Target, a conserved plasmid protein from Treponema primitia (possibly one domain of it): MGYEIRFLDSALEDVDSIIVYLSQFYPSTPQKFLDALERCTVNLKNNPVMYALYPDNPAFRRVVLSDYLVFYKVDEEKSLVEIYRILHGSRNLSQNIPEQGSQ

Starting binder, a 126-residue nanobody: QVQLQESGGGLVAAGGSLRLSCAASGNLNNALLMGWYRQAPGKERELVASIARGGELIYADSVKGRFTISRDNAKNTVYLAMASLKPEDTAVYYCAALNLLYTVSGNTILSAEFYWGQGTQVTVSS

This is the structural model for those sequences.
């Protein structure tokens, strides 16, 4: 019944960068982020359209995880959720998200 | 079962140098992050330096210019070259590593594991 979750390479690189950044704080900080991301993927497996379309580029949906935004697409034919980017909410999103019509 | 084994600590005079090593045993291939934390008596454990598998570096402000972290991914080993040591560098130094576990396909994160070494004492005499 559930969807498969796949992180694109760009999203995996985003995770790497986020974890490196968070490691400068308390040792538990990177783990708290990863736990939140895991809960997000469980939600997406059960309800991939749970989160709203991203108004600036509706090819994507957006999840808010604390200070970070997760951008994903749903492929209904393959029962697949593809996570494209995970970005800090303060970043210039137009420079970091593919424009409308991008794959 | 991953273990981190530190070496290279000891007693050194102010202005001296030490080189810490930390080797990972077990199945810790190309950990996302390896680094060094330290804890002085009565203080919280703090980051000293970390290095990501992609090479990004972080140093605490108090050690910038004096300490150099490096990593040998083939040996799963991280090093901390410590120069111009000061009495305030006296602490137990802990090696740390963070590993992400992926599905067989490699496109989904299964879990994260954070590992600590036992610690090695560095004492800088005035």
């Amino acid at each position: 019944m559930g969807y498969e979750i796949r992180f694109l390479d760009s999203a995996l690189e985003d995770v790497d960068s986020i974890i490196v950044y968070l490691s400068q704080f308390y040792p538990s900080t990177p783990q708290k982020f990863l736990d939140a991301l895991e809960r997000c993927t469980v939600n997406l497996k059960n309800n991939p359209v749970m989160y709203a379309l991203y108004p600036d580029n509706p090819a994507f949906r957006r999840v808010v995880l604390s200070d970070y935004l997760v951008f994903y697409k749903v492929d209904e034919e393959k029962s697949l959720v593809e996570i494209y980017r995970i970005l800090h909410g303060s970043r210039n999103l137009s420079q970091n998200i593919p424009e409308q019509g991008s794959q | 079962q991953v273990q981190l084994q530190e070496s290279g600590g000891g007693l050194v005079a102010a202005g001296g140098s030490l080189r810490l090593s930390c080797a990972a045993s077990g199945n810790l291939n190309n950990a996302l992050l390896m680094g060094w934390y330290r804890q002085a008596p009565g203080k919280e454990r703090e980051l000293v330096a970390s290095i990501a598998r992609g090479g990004e570096l972080i140093y605490a402000d108090s050690v910038k210019g004096r300490f150099t972290i490096s990593r040998d991914n083939a040996k799963n080993t991280v090093y901390l070259a410590m120069a111009s040591l000061k009495p305030e560098d006296t602490a137990v130094y802990y090696c740390a590593a963070l590993n992400l576990l992926y599905t067989v396909s490699g496109n989904t994160i299964l879990s994260a594991e954070f590992y600590w070494g036992q610690g090695t004492q560095v004492t800088v005499s005035s």

The site is a largely helical face of the target, running from Leu12 to Lys45, with a neighbouring strand that carries Ile5 and Phe7. Residues are numbered sequentially along each chain, not by an antibody scheme. All structures and binding effects here come from computed models of the complex, and none is measured. The starting nanobody is the first incumbent, the design against which a candidate is compared.

The first candidate carries p.Leu98Arg and p.Tyr102Glu in CDR3, where the leucine rests against target Ile19 and the tyrosine against target Leu12. It is expected to be a weaker binder and has no reliable pose. Placing charges against two nonpolar side chains is a plausible cause.

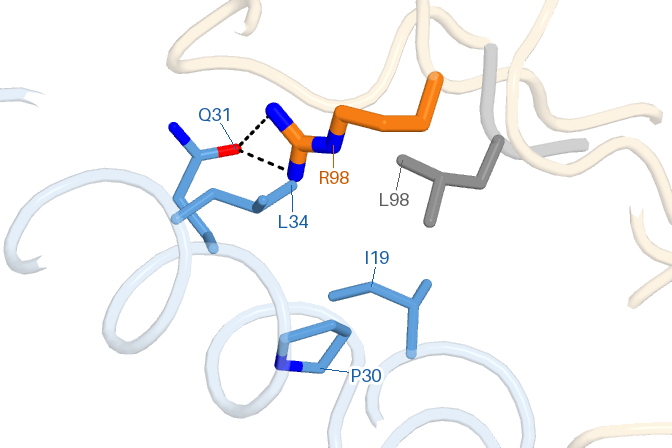
p.Leu98Arg near target Ile19, Pro30, Gln31 and Leu34, with the old side chain gray, the new one orange and target residues blue. Here and below, any dashes link polar atoms that lie close in one sampled model; only those that persist from model to model count as bonds in the text.

In CDR1, p.Leu32Pro and p.Leu33Pro replace leucines that touch target Asp16 and Ile19, and target Val20, respectively. A much weaker binder is expected, and the complex cannot be modelled with confidence. Consecutive prolines probably distort the loop while also removing hydrophobic surface.

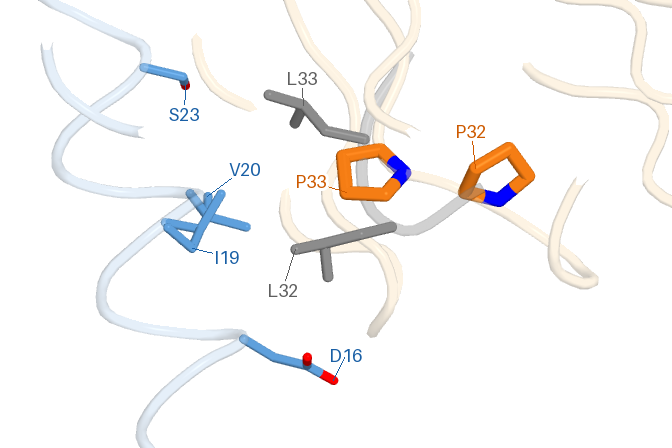
p.Leu32Pro and p.Leu33Pro laid onto the incumbent's pose, with target Asp16, Ile19, Val20 and Ser23.

Next come p.Ser50Asn, p.Asn107Leu and p.Thr108Tyr. Ser50 in CDR2 grazes target Ser23. In CDR3, Asn107 touches target Arg6 and forms a backbone-to-backbone hydrogen bond with target Phe7, while Thr108 bonds to the backbone of target Ile5. Expected binding is about unchanged. Asn50 hydrogen-bonds to target Ser23, Leu107 meets target Glu4 and Arg6, and Tyr108 meets target Phe7, perhaps offsetting the two lost bonds to the strand.

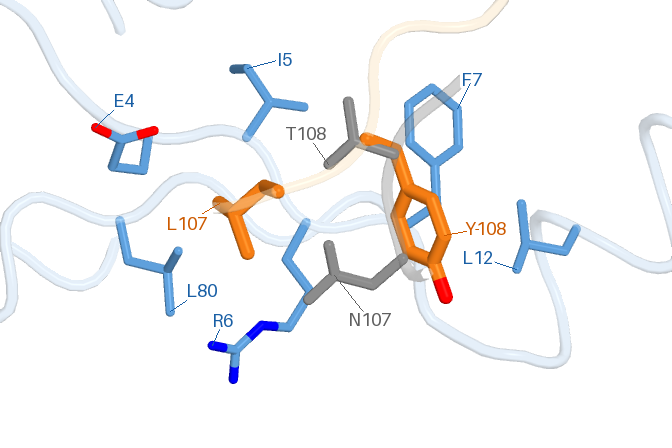
p.Asn107Leu and p.Thr108Tyr near target Glu4, Ile5, Arg6 and Phe7, with the old binder laid onto the new pose.

With p.Arg53Trp and p.Gly106Arg, the residues replaced are a CDR2 arginine salt-bridged to target Asp16 and a CDR3 glycine just within reach of target Leu12. This candidate is expected to be a weaker binder. No dependable pose emerges, but tryptophan cannot keep the salt bridge, which may matter.

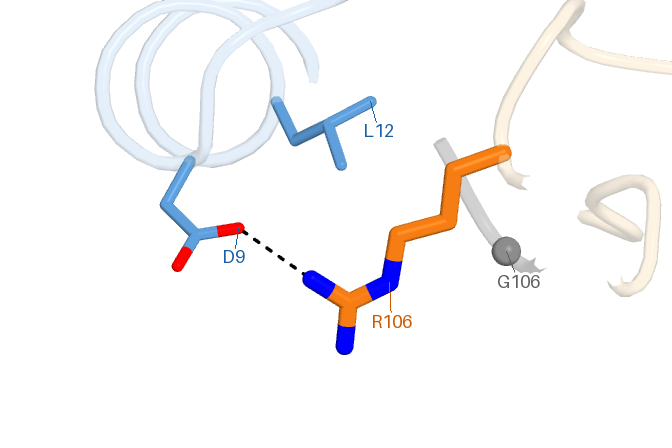
p.Gly106Arg near target Asp9 and Leu12.

p.Ala52Phe enlarges a CDR2 residue that brushes target Val20, and p.Asn107Pro alters the residue paired with the backbone of target Phe7. The expectation is a weaker binder, with its placement uncertain. Leucine at 107 gave up that pairing without a net penalty, so proline's rigidity or crowding by phenylalanine seems a likelier cause.

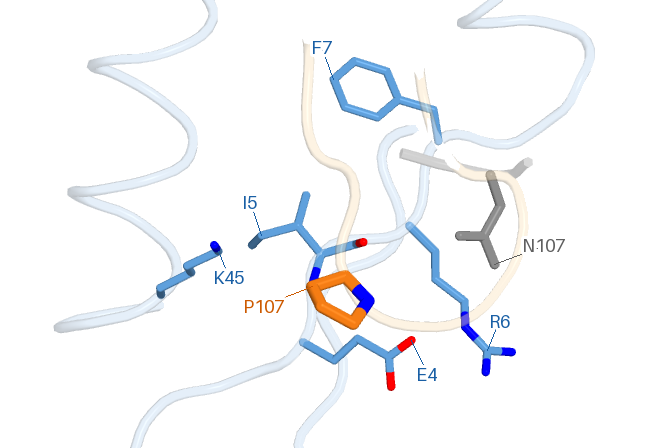
p.Asn107Pro laid onto the incumbent's pose, with target Ile5, Arg6 and Phe7.

Another candidate combines p.Ser50Val, p.Gly106His and p.Asn107Lys, at positions that skim target Ser23, skim target Leu12 and adjoin target Arg6 and Phe7, respectively. It is expected to bind about as well as the incumbent. Val50 and His106 remain peripheral. Lys107 brings a like charge close to target Arg6 but keeps the backbone bond, so the position appears tolerant.

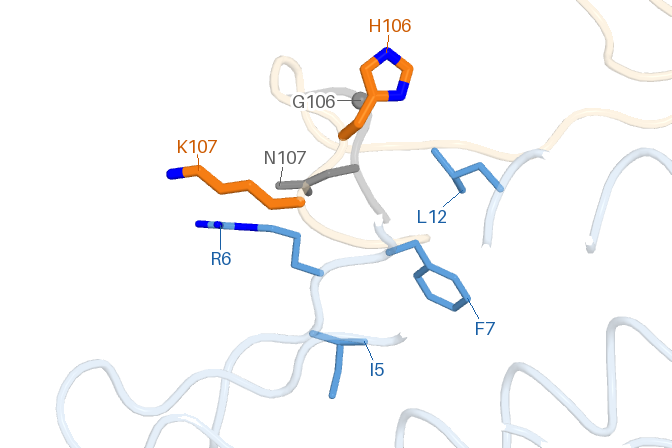
p.Asn107Lys and p.Gly106His near target Arg6, Phe7 and Leu12.

p.Thr108Ile, p.Ser111Arg and p.Phe114Tyr all fall in CDR3. Thr108 bonds to the backbone of target Ile5, Ser111 has no lasting contact, and Phe114 lies against target Pro27. The result is expected to be a much stronger binder and becomes the incumbent, carrying all three forward. In a shifted pose, Ile108 nestles among target Ile5, Phe7 and Thr41, Arg111 grazes target Gln31 and Leu34, and Tyr114 stays on the proline. Binder Gly106 and Leu110 gain backbone hydrogen bonds with target Lys45 and Gln31, while binder Ile109 leaves target Leu12 and Val15. Isoleucine suits its largely nonpolar niche and may help reseat the loop, though no substitution is tested alone.

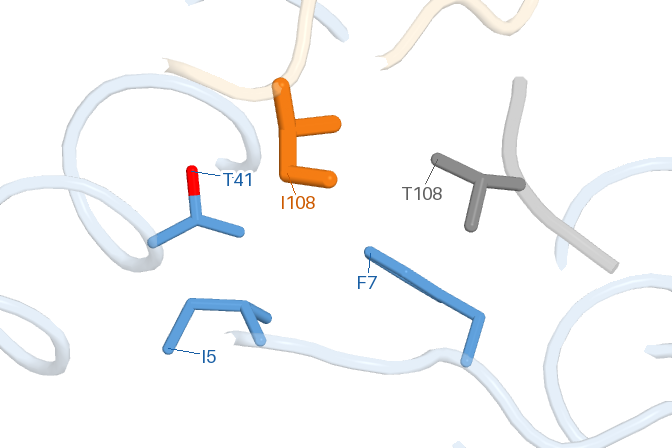
p.Thr108Ile with target Ile5, Phe7 and Thr41, the old binder laid onto the new pose.

On this incumbent, p.Leu100Tyr and p.Tyr102Arg replace CDR3 residues touching target Leu34, and target Phe7 and Leu12, respectively. The candidate is expected to be a weaker binder. Tyr100 meets target Val15 and hydrogen-bonds to target Asp16, while Arg102 keeps target Leu12 and forms a salt bridge with the same aspartate. These polar gains may not repay the nonpolar contact lost at target Leu34 and Phe7.

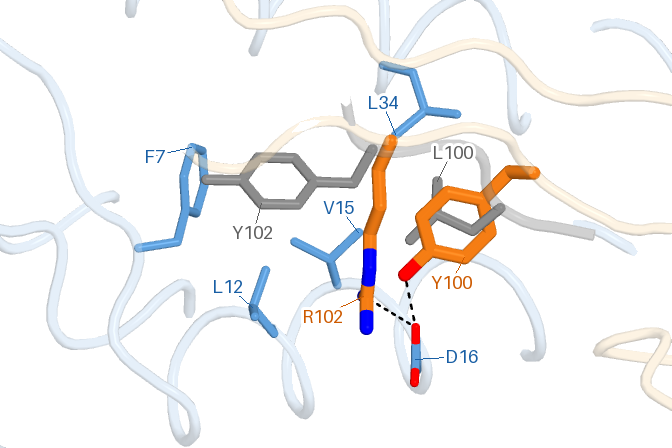
p.Leu100Tyr and p.Tyr102Arg near target Phe7, Leu12, Val15, Asp16 and Leu34.

p.Arg53Phe and p.Tyr102Asp change the salt-bridge partner of target Asp16 and the ring lying on target Phe7 and Leu12. Here a much weaker binder is expected. Neither new residue holds a contact, and binder Ile108 comes away from target Ile5 and Thr41. Phenylalanine cannot pair with a charge, and aspartate is short and ill suited to a hydrophobic patch, so both may contribute.

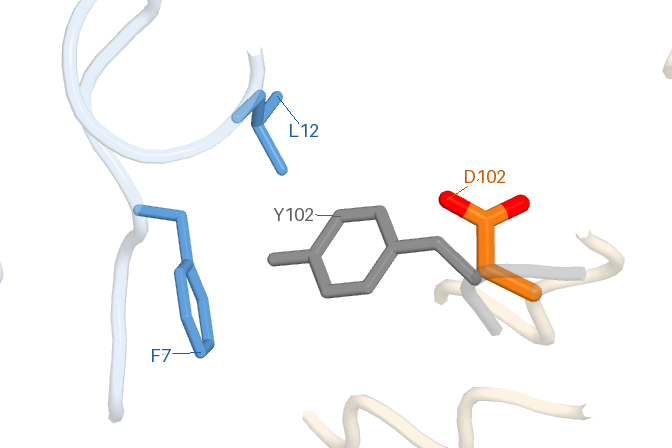
p.Tyr102Asp near target Phe7 and Leu12.

The pair p.Glu56Leu and p.Leu100Val involves a CDR2 residue at the fringe of target Val20 and the leucine on target Leu34. Little change in binding is expected, and the incumbent stays. Leu56 remains marginal, while Val100 meets target Ile19 instead, apparently an even exchange of hydrophobic partners.

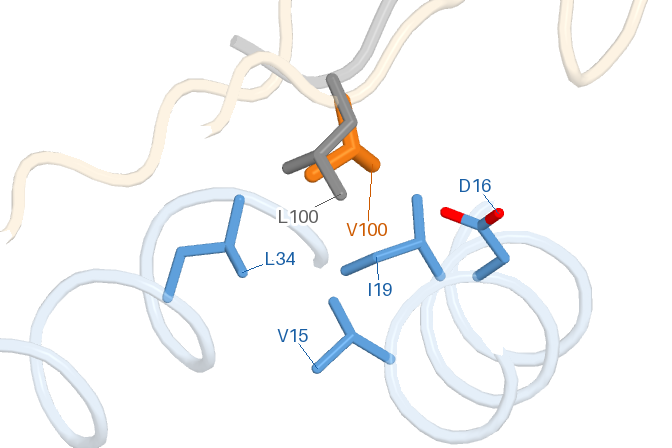
p.Leu100Val near target Val15, Asp16, Ile19 and Leu34.

Two methionines enter with p.Leu33Met and p.Ala112Met. Leu33 sits against target Val20, and Ala112 in CDR3 makes a backbone hydrogen bond with target Gln31. The candidate is expected to be a far weaker binder. Met33 moves to target Ser23, and Met112 touches target Pro30, Gln31 and Leu34 but loses the bond. Binder Gly106 also releases target Lys45, suggesting that the longer side chains unseat CDR3.

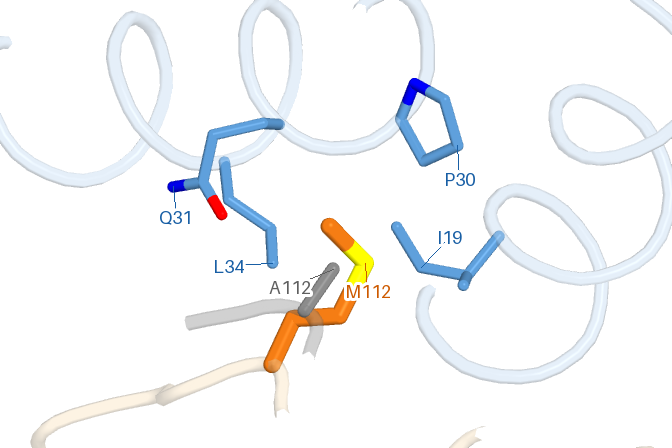
p.Ala112Met near target Ile19, Pro30, Gln31 and Leu34.

p.Leu32Asp, p.Leu98Pro and p.Ile108Met affect three hydrophobic contacts: Leu32 with target Asp16, Ile19 and Val20, Leu98 with target Ile19, and Ile108 with target Ile5, Phe7 and Thr41. A far weaker binder is expected, with no trustworthy pose. An acid beside target Asp16 and a proline near the base of CDR3 are both suspects, and methionine's share is unknown.

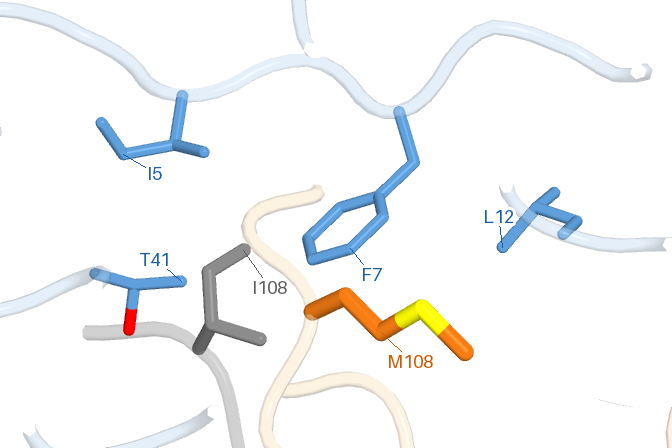
p.Ile108Met near target Ile5, Phe7, Leu12 and Thr41.

p.Leu32Arg revisits the leucine on target Asp16, Ile19 and Val20, together with p.Gly106Asp at the residue whose backbone bonds to target Lys45. This is expected to be a weaker binder. The pose shifts, and Arg32 forms a salt bridge with target Asp16 as binder Arg53 loses its own. One bridge thus seems merely to replace another, at the cost of leucine's packing, while Asp106 lands near the like charge of target Glu4.

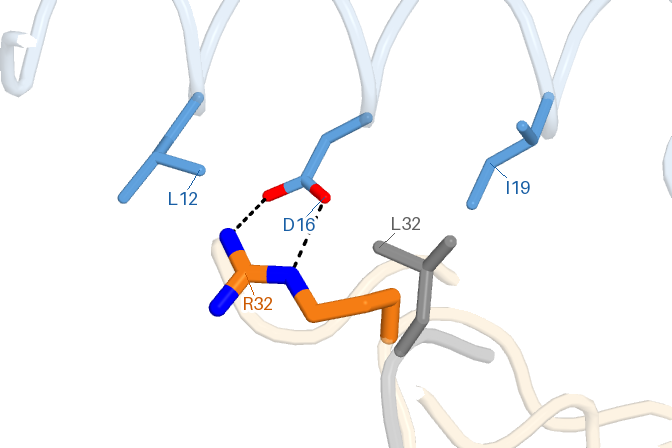
p.Leu32Arg near target Leu12, Asp16 and Ile19, with the old binder laid onto the new pose.

Three CDR3 substitutions follow: p.Ile108Lys, p.Arg111His and p.Ala112Asn. The old residues respectively occupy the niche of target Ile5, Phe7 and Thr41, skim target Gln31 and Leu34, and bond to target Gln31. The models point to a much weaker binder. In an altered pose, Lys108 retains only target Phe7, His111 grazes target Glu38, and Asn112 touches target Leu34 and bonds to target Asp35 instead. The backbone bond to target Lys45 also goes, so the loop has probably lost its seating.

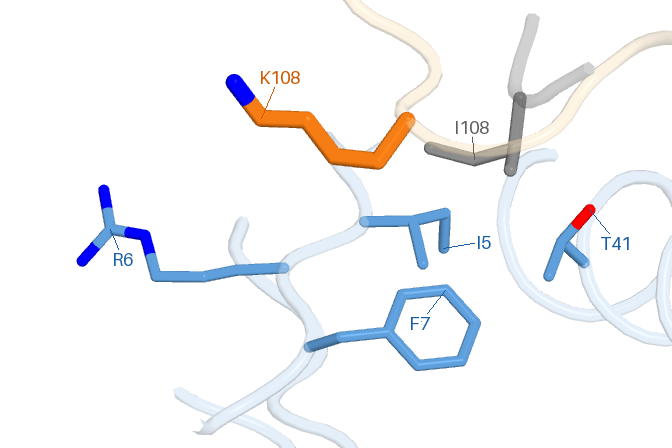
p.Ile108Lys near target Ile5, Arg6, Phe7 and Thr41.

p.Val104Leu and p.Ile109Arg change a CDR3 valine with no persistent contact and an isoleucine that only brushes target Glu38. The candidate is expected to be a stronger binder, and it takes over as incumbent with both substitutions. Leu104 reaches target Phe7 and Leu12, and Arg109 forms a salt bridge with target Glu38. Binder Tyr102 moves from target Phe7 to Leu34, which binder Leu100 leaves. Each new side chain matches its neighbours' chemistry, and either could account for the gain.

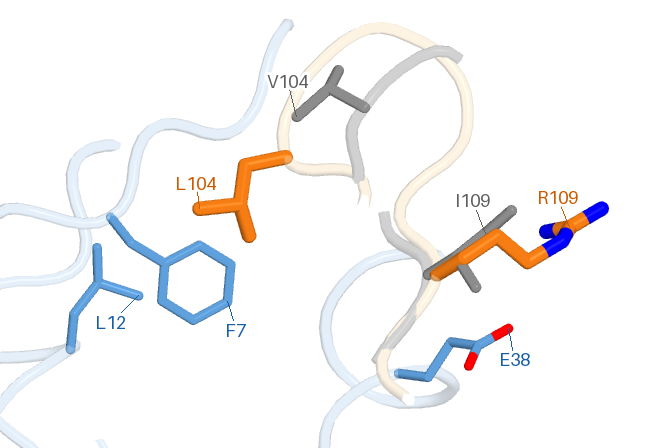
p.Val104Leu and p.Ile109Arg with target Phe7, Leu12 and Glu38.

Next, p.Asn29Ser alters a CDR1 residue without a stable contact, and p.Ala112Val alters the residue backbone-bonded to target Gln31. A weaker binder is expected. Ser29 stays out of contact, Val112 keeps the bond and adds side-chain contact, and binder Leu100 replaces Tyr102 on target Leu34. These contacts do not clearly explain the decline.

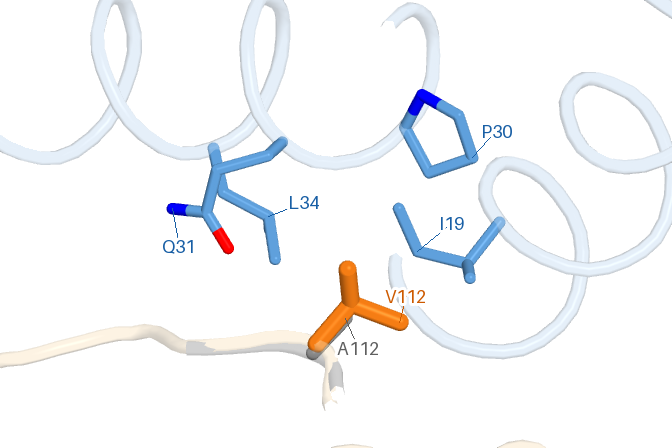
p.Ala112Val near target Ile19, Pro30, Gln31 and Leu34.

p.Ile58Phe, p.Tyr102Arg and p.Ala112Val replace a CDR2 residue against target Val20 and Gln24, the ring on target Leu34, and the alanine bonded to target Gln31. Expected binding is on a par with the incumbent, which stays. Phe58 keeps only target Gln24, Arg102 touches target Leu12 and pairs with target Asp16, and Val112 adds contact with target Ile19, Pro30 and Gln31. Arginine at 102 may be tolerated this time because binder Leu100 covers target Leu34.

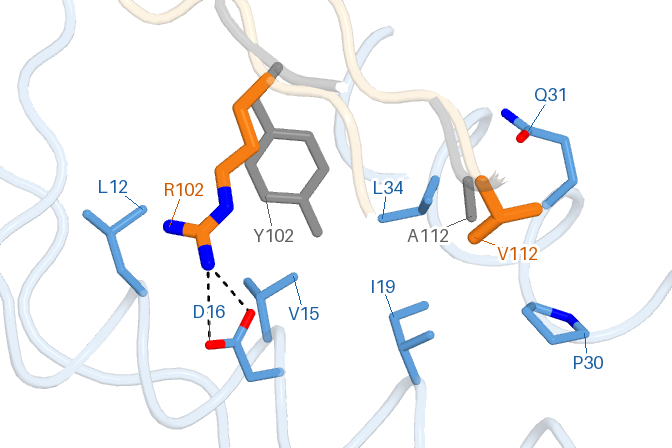
p.Ala112Val and p.Tyr102Arg near target Leu12, Asp16, Ile19, Pro30 and Gln31.

p.Leu33Val, p.Arg109Tyr and p.Ala112Val act on residues engaging target Val20, Glu38 and Gln31, respectively. This candidate is expected to be a weaker binder. Val33 and Val112 keep their partners, but Tyr109 only grazes target Glu38, and binder Leu110 loses its backbone bond to that glutamate. The missing salt bridge is a likely contributor, although the valines may share the cost.

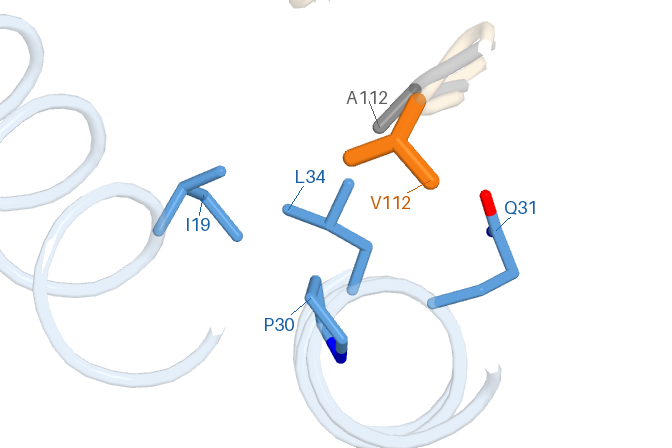
p.Ala112Val near target Ile19, Pro30, Gln31 and Leu34.

The best design overall carries p.Val104Leu, p.Thr108Ile, p.Ile109Arg, p.Ser111Arg and p.Phe114Tyr, all in CDR3. It has a confidently modelled interface and is expected to be a much stronger binder than the start.

Its sequence: QVQLQESGGGLVAAGGSLRLSCAASGNLNNALLMGWYRQAPGKERELVASIARGGELIYADSVKGRFTISRDNAKNTVYLAMASLKPEDTAVYYCAALNLLYTLSGNIRLRAEYYWGQGTQVTVSS

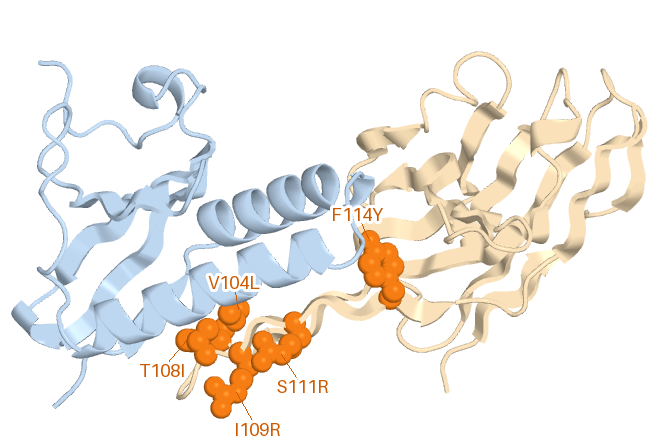
The whole final complex, with the target pale blue, the binder pale orange and side chains that differ from the start as orange spheres.

For this target, the predictions favor hydrophobic side chains on two patches. Binder Leu32, Leu33, Ala52 and Ile58 cover the helix around target Ile19 and Val20. In CDR3, Leu104 meets target Phe7 and Leu12, Ile108 meets target Ile5 and Thr41, Tyr102 and Leu110 cover target Leu34, and Tyr114 rests on target Pro27. They also favor arginines opposite the target's acids: binder Arg53 at Asp16, Arg109 at Glu38, and Arg111, which in the final model bridges Asp35 and Glu38. Small residues at binder positions 106 and 112 appear to suit the backbone hydrogen bonds to target Lys45 and Gln31, while positions 50, 56 and 107 seem more forgiving.

The predictions disfavor prolines in the contacting loops, charges at binder positions 32, 98 and 108, acids at 102, aromatics in place of Arg53 or Arg109, and residues larger than valine at 112. Because the substitutions are always tested in combination, each of these preferences remains an inference.